Nanobody variants against Mycoplasma ribosomal protein uL11

Target, large ribosomal subunit protein uL11: MLFKSANRIAKLELIGGQAKPGPALASLGINMAQFSKDFNEKTSNRQGDRVPVVIEISPSKAFKFQLKTTPTSDLLKKAAGIEKGATNPKGEVVATLPYSKVVEIAQYKLEDSNTDNLDSMISMVMGTARQMGLKIEDKP

Starting nanobody, numbered sequentially rather than by an antibody scheme: EVQLVESGGGLVQAGESLRLSCAASGSISILLSMGWYRQPPGKQREGVAAIGSGGSTNYAESVKGRFAISKANAKNTVYLQMNSLRPEDTAVYYCKVDTIYNAYWGQGTQVTVSS

Co-folded model of the target and the binder:
Amino acid sequence: MLFKSANRIAKLELIGGQAKPGPALASLGINMAQFSKDFNEKTSNRQGDRVPVVIEISPSKAFKFQLKTTPTSDLLKKAAGIEKGATNPKGEVVATLPYSKVVEIAQYKLEDSNTDNLDSMISMVMGTARQMGLKIEDKP
Amino acid sequence: EVQLVESGGGLVQAGESLRLSCAASGSISILLSMGWYRQPPGKQREGVAAIGSGGSTNYAESVKGRFAISKANAKNTVYLQMNSLRPEDTAVYYCKVDTIYNAYWGQGTQVTVSS
């Protein structure tokens, strides 16, 4: 009893609605069919989106999982209308977003965060946007 | 819940134009972008055009200069003007709406371009 096994934590990014048994899930030792079914049901409204998931696995191989919010870079890509691709390495402006959209994204990301400081989250979102070559219109 | 209603598909001859529209209805949360995808016969669904929150547009290379995406924000409606259509543009065209929480897809509208 002093040597109780701790649950394992696994972090994956899966495509919403499209999880299936495969090497990533096999390495966890869980019931892959059950996980895939449960994940696909819970992500039916996020079809095709990249979904971060945190899986807690007991020593008996029972599992629980929590879906995380969409990564900031993916939200910014969607808001900019940019197709999938890397940031432009030449620093060219690839799209422009209103500042209000940055605030809305930051407010959403606070729900995953250990902080409730909106200004800090806005700064983080702005930093990601700059790395991607996005221009943000001025604060009103 | 958001519902998407697509319209404007049909059968046309090469070189002609079509205009697709997609109206989003229901409780729309924070809107990120709207766009069009297509699935040619026997092929995987591919992106065609997207329009972002700031009005920036993006196009697949194969449709640049021929297709134009636009939106009517007051109506939550996105349009695709398809000019100089070619037989290879034949596909089922799908509207996609991304909100901050969810992605929504339309049912698809068939576009057939005969030579």

All structures and effects on binding described here are computed, not measured.

1. The CDR3 replacements Y101→K and N102→G are predicted to boost binding. K101 keeps the tyrosine's contact with target Y108 and adds a backbone hydrogen bond to target N45. G102 gives up the asparagine's bond to N45, while binder I100 gains contact with target L75. Glycine may let the loop settle more closely, though neither replacement is tested alone. This candidate becomes the parent sequence.

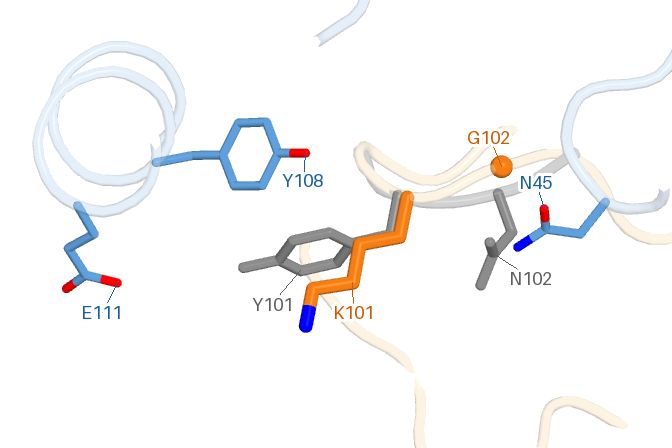
Y101→K and N102→G near target N45, Y108 and E111, with old side chains gray, new ones orange and target residues blue. Here and below, any dashes link polar atoms that lie close in one sampled model; the text goes by what most predictions agree on, which may be fewer bonds.

2. With I100→F and K101→L in CDR3, binding is far less likely, by the model. In the parent sequence, I100 rests against a hydrophobic patch of target helix residues L75, I105 and Y108, and binder K101 also touches Y108. The candidate cannot be placed reliably, so its contacts are unknown. Phenylalanine may fit the patch poorly.

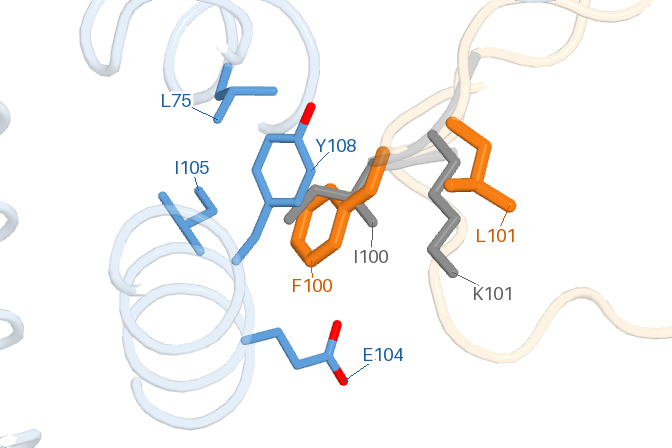
I100→F and K101→L near target L75, E104, I105 and Y108.

3. Combining G54→S in CDR2 with I100→L is predicted to diminish binding sharply. No dependable complex emerges. G54 ordinarily grazes target A79 and T96 to P98, where a side chain may be awkward. Leucine is as hydrophobic as isoleucine but branches differently, so shape could matter at position 100.

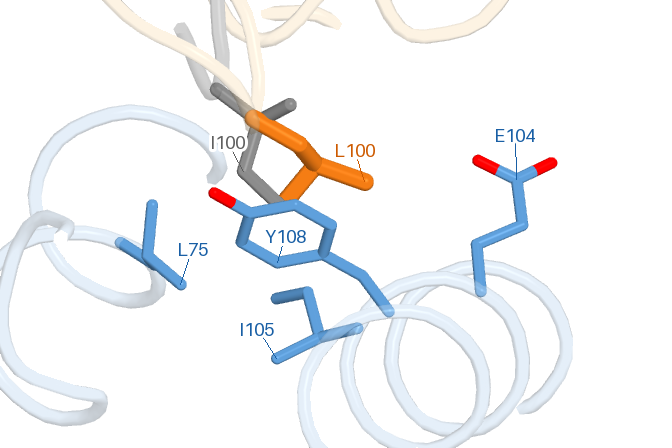
I100→L near target L75, E104, I105 and Y108.

4. G54→R and the CDR3 replacement A103→S make binding much less likely in the model. R54 reaches target P98 and forms a salt bridge with E137, and S103 adds hydrogen bonds to target D49 and K78. Binder S53 and S56 bond to the target backbone at A79 and A80 but lose contact with K101 and A95, and framework Y37 loses its bond to target E83. The new bonds may come at the cost of displacing CDR2.

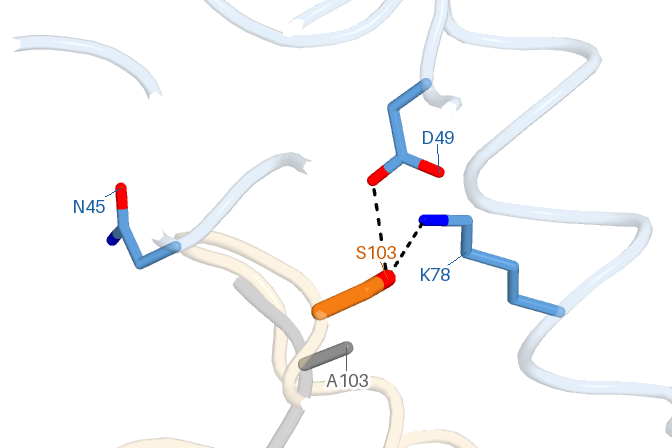
A103→S near target N45, D49 and K78.

5. A large drop in binding is predicted for L32→N and S33→D in CDR1 with D98→L in CDR3. All three original residues engage target K78: L32 lies against it and A79, S33 bonds to its backbone, and D98 forms a salt bridge. The candidate's placement is uncertain, plausibly because it removes both a nonpolar contact and the lysine's charge partner.

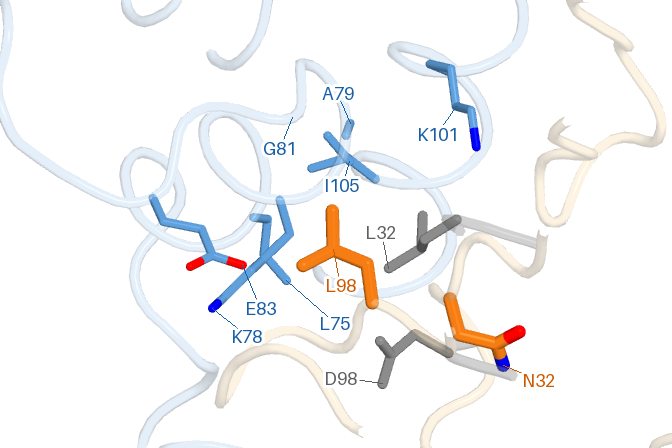
L32→N and D98→L near target L75, K78, A79 and E83.

6. The candidate carrying N58→T in CDR2, I100→L and K101→S is far less likely to bind, by the model. Parental N58 bonds to the backbone of target G81 and touches A86, while the other two residues meet target Y108. Again the model finds no convincing arrangement. The recurrence of I100→L casts suspicion on it without isolating it.

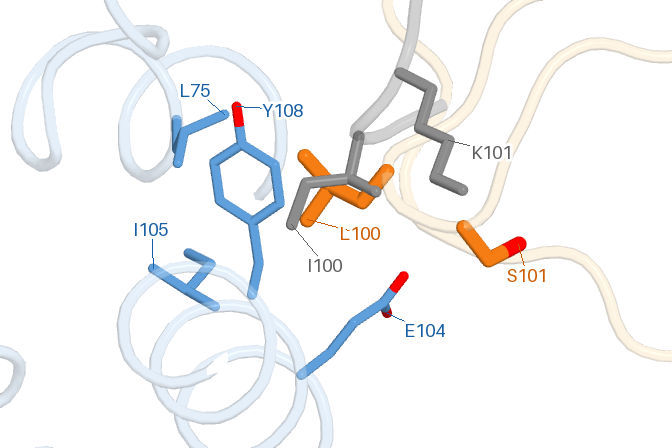
I100→L and K101→S near target L75, E104, I105 and Y108.

7. I30→V in CDR1 and S56→D in CDR2 are predicted to boost binding. V30 still touches target E104, and D56, like the serine, contacts target A95 and bonds to the backbone of T96. These unchanged contacts do not explain the gain. Both replacements enter the parent sequence.

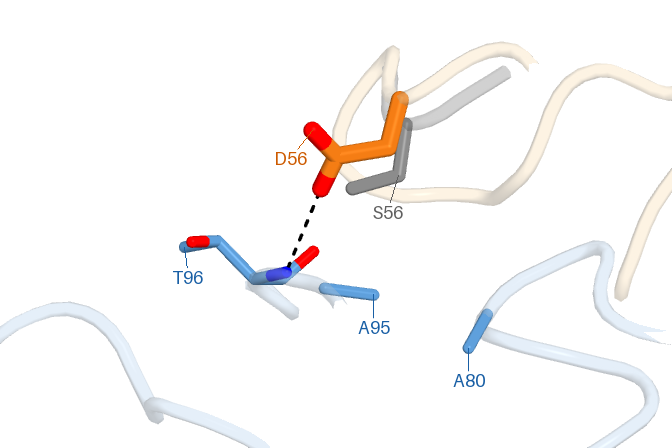
S56→D near target A80, A95 and T96.

8. Predicted binding falls steeply with I51→P in CDR2 and Y104→F in CDR3. Parental I51 only brushes target G81, whereas Y104 lies against target N45 and hydrogen-bonds to it. No reliable complex is obtained. Phenylalanine lacks the tyrosine hydroxyl, and proline may distort the backbone leading into CDR2.

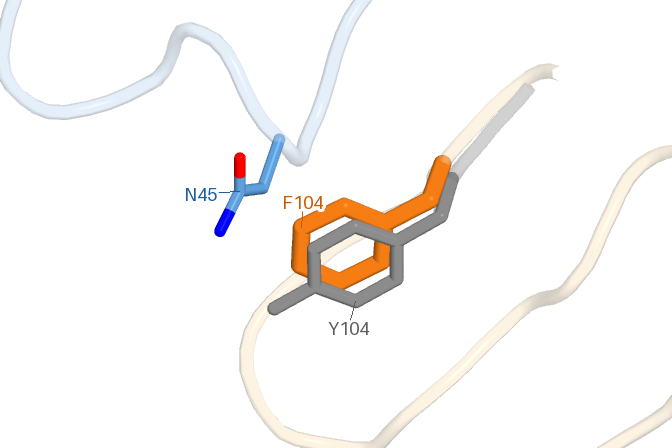
Y104→F beside target N45, with the candidate laid onto the parent's pose.

9. L32→F together with S53→F in CDR2 leaves binding much less likely, according to the model. In the parent sequence, L32 meets target K78 and A79, and S53 makes a backbone-to-backbone bond with A79 while touching target K101. The candidate has no well-defined position, perhaps because two aromatic rings cannot fit so close to these helices.

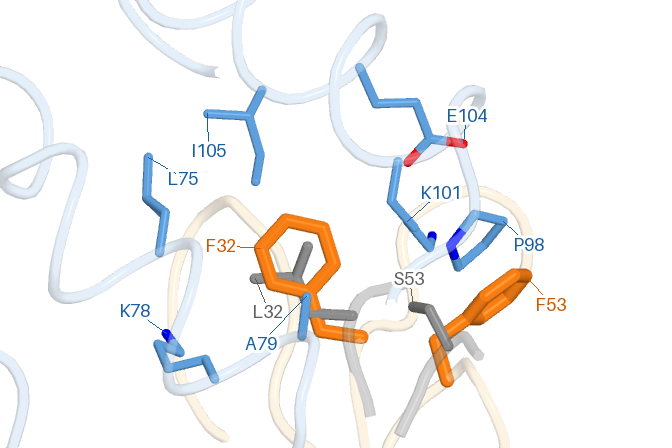
L32→F and S53→F near target L75, K78, A79 and K101.

10. The model rates binding more likely with L31→I in CDR1 and K101→T and A103→N in CDR3. I31 retains the backbone bond to target K101, and T101 still touches target Y108. N103 keeps its backbone bond to target N45 and adds hydrogen bonds to the Q47 backbone and to D49. Binder V30 gains contact with target K101, and L32 takes over from I100 against target L75. The amide's extra bonds are a plausible, unisolated source of the gain. All three replacements pass into the parent sequence.

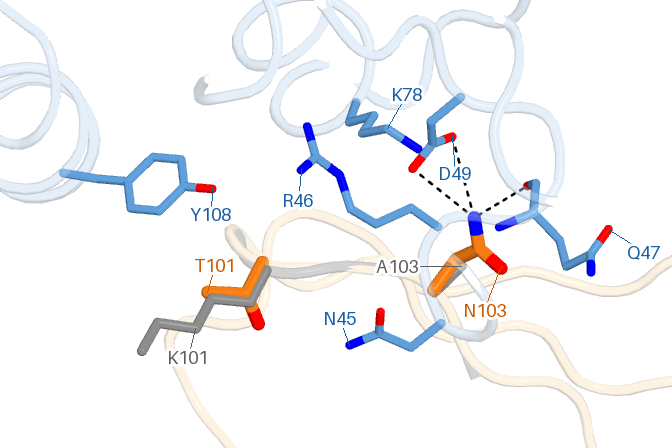
A103→N and K101→T near target N45, Q47, D49 and Y108.

11. N58→T with the reversion G102→N is predicted to diminish binding. T58 preserves the bond to the target G81 backbone. N102 presses against target N45, which glycine only skims, and binder N103 gains contact with target R46. The added contact brings no net benefit, consistent with a preference for glycine in this part of the loop.

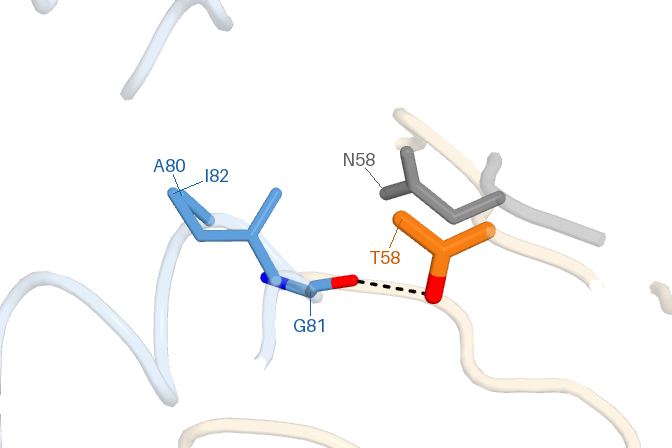
N58→T near target A80, G81 and I82.

12. The CDR1 pair I31→Y and L32→K greatly diminishes predicted binding, and the model cannot settle on a complex. Parental I31 bonds to target K101 through its backbone, and L32 sits against target L75, K78 and A79. Lysine would bring positive charge to a partly nonpolar site near target K78, a likely mismatch, although the bulky tyrosine may contribute.

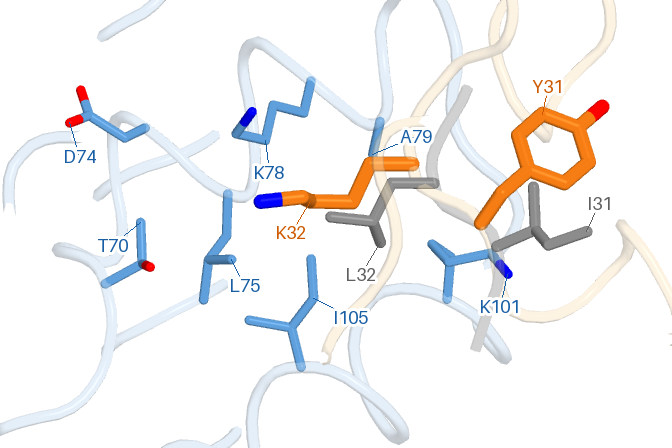
L32→K and I31→Y near target L75, K78, A79 and K101, with the candidate laid onto the parent's pose.

13. Binding is less likely, by the model, after V30→A and N103→T. Alanine loses valine's contact with target K101, which binder L32 now touches, and scarcely reaches target E104. T103 keeps the backbone bond to target N45 but trades the bonds to Q47 and D49 for one to K78. Either shorter side chain could account for the decline.

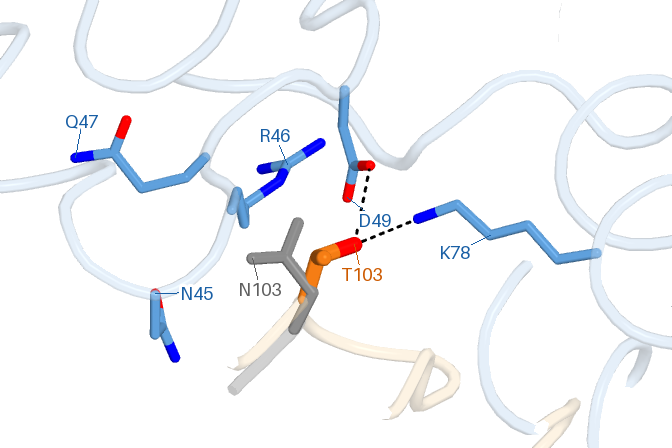
N103→T near target N45, Q47, D49 and K78.

14. L32→S and Y104→W are predicted to diminish binding severely. The candidate's position is unresolved. Serine probably cannot cover target L75, K78 and A79 as leucine does, and tryptophan puts a larger ring where tyrosine meets target N45.

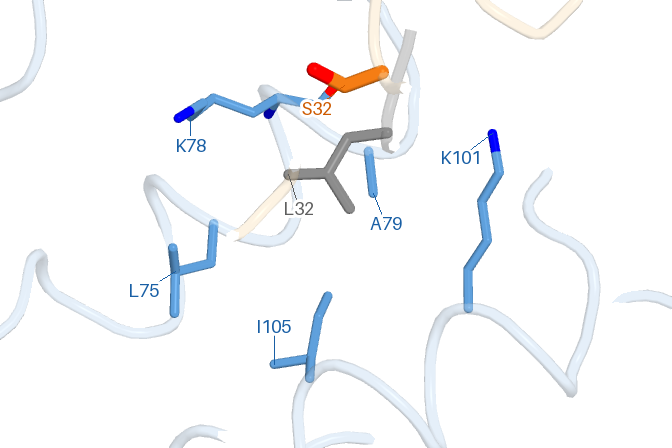
L32→S near target L75, K78, A79, K101 and I105.

15. S33→T with G102→S lowers the modelled likelihood of binding. T33 keeps the bond to the target K78 backbone, S102 contacts target N45, and binder N103 touches target R46. Binder D98 loses its salt bridge to K78, although binder K96 also sheds an unfavorable approach to that lysine. The lost bridge or the side chain at 102 may be responsible.

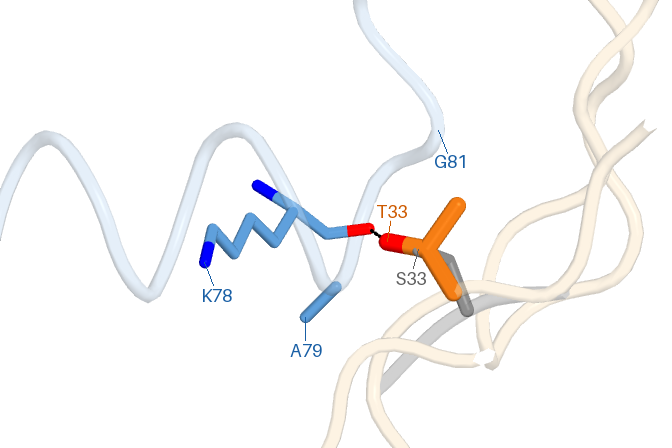
S33→T near target K78, A79 and G81.

Candidate 10 is the best overall, with a confidently modelled interface and far better predicted binding than the start. It carries I30→V, L31→I, S56→D, Y101→T, N102→G and A103→N.

Final sequence: EVQLVESGGGLVQAGESLRLSCAASGSISVILSMGWYRQPPGKQREGVAAIGSGGDTNYAESVKGRFAISKANAKNTVYLQMNSLRPEDTAVYYCKVDTITGNYWGQGTQVTVSS

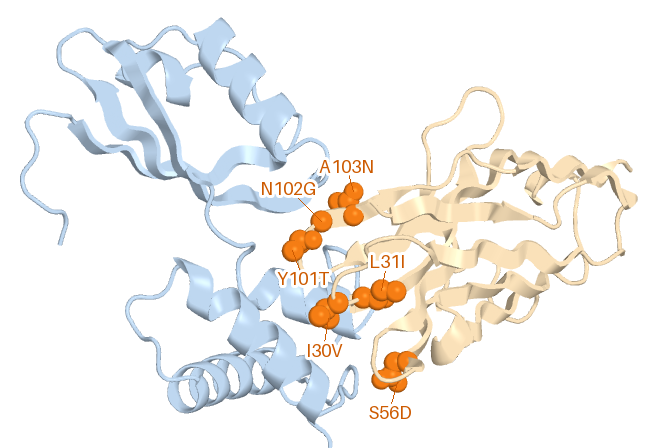
The final complex, with the target pale blue, the binder pale orange and side chains that differ from the start as orange spheres.

The predictions favor aliphatic side chains against the target's helices: binder L32 on L75, K78 and A79, I100 on I105 and Y108, and V30 on K101 and E104. Polar residues surround them, with binder S33 and D98 holding target K78, and Y37, S53, D56 and N58 bonding to target E83, A79, T96 and G81, respectively. At target N45 to D49, the model prefers a flexible binder G102, an amide at 103 and tyrosine at 104. It appears to disfavor replacing binder L32, I100 or Y104, adding side chains at 54 or 102, and bulk at 53, although every such change is tested only alongside others.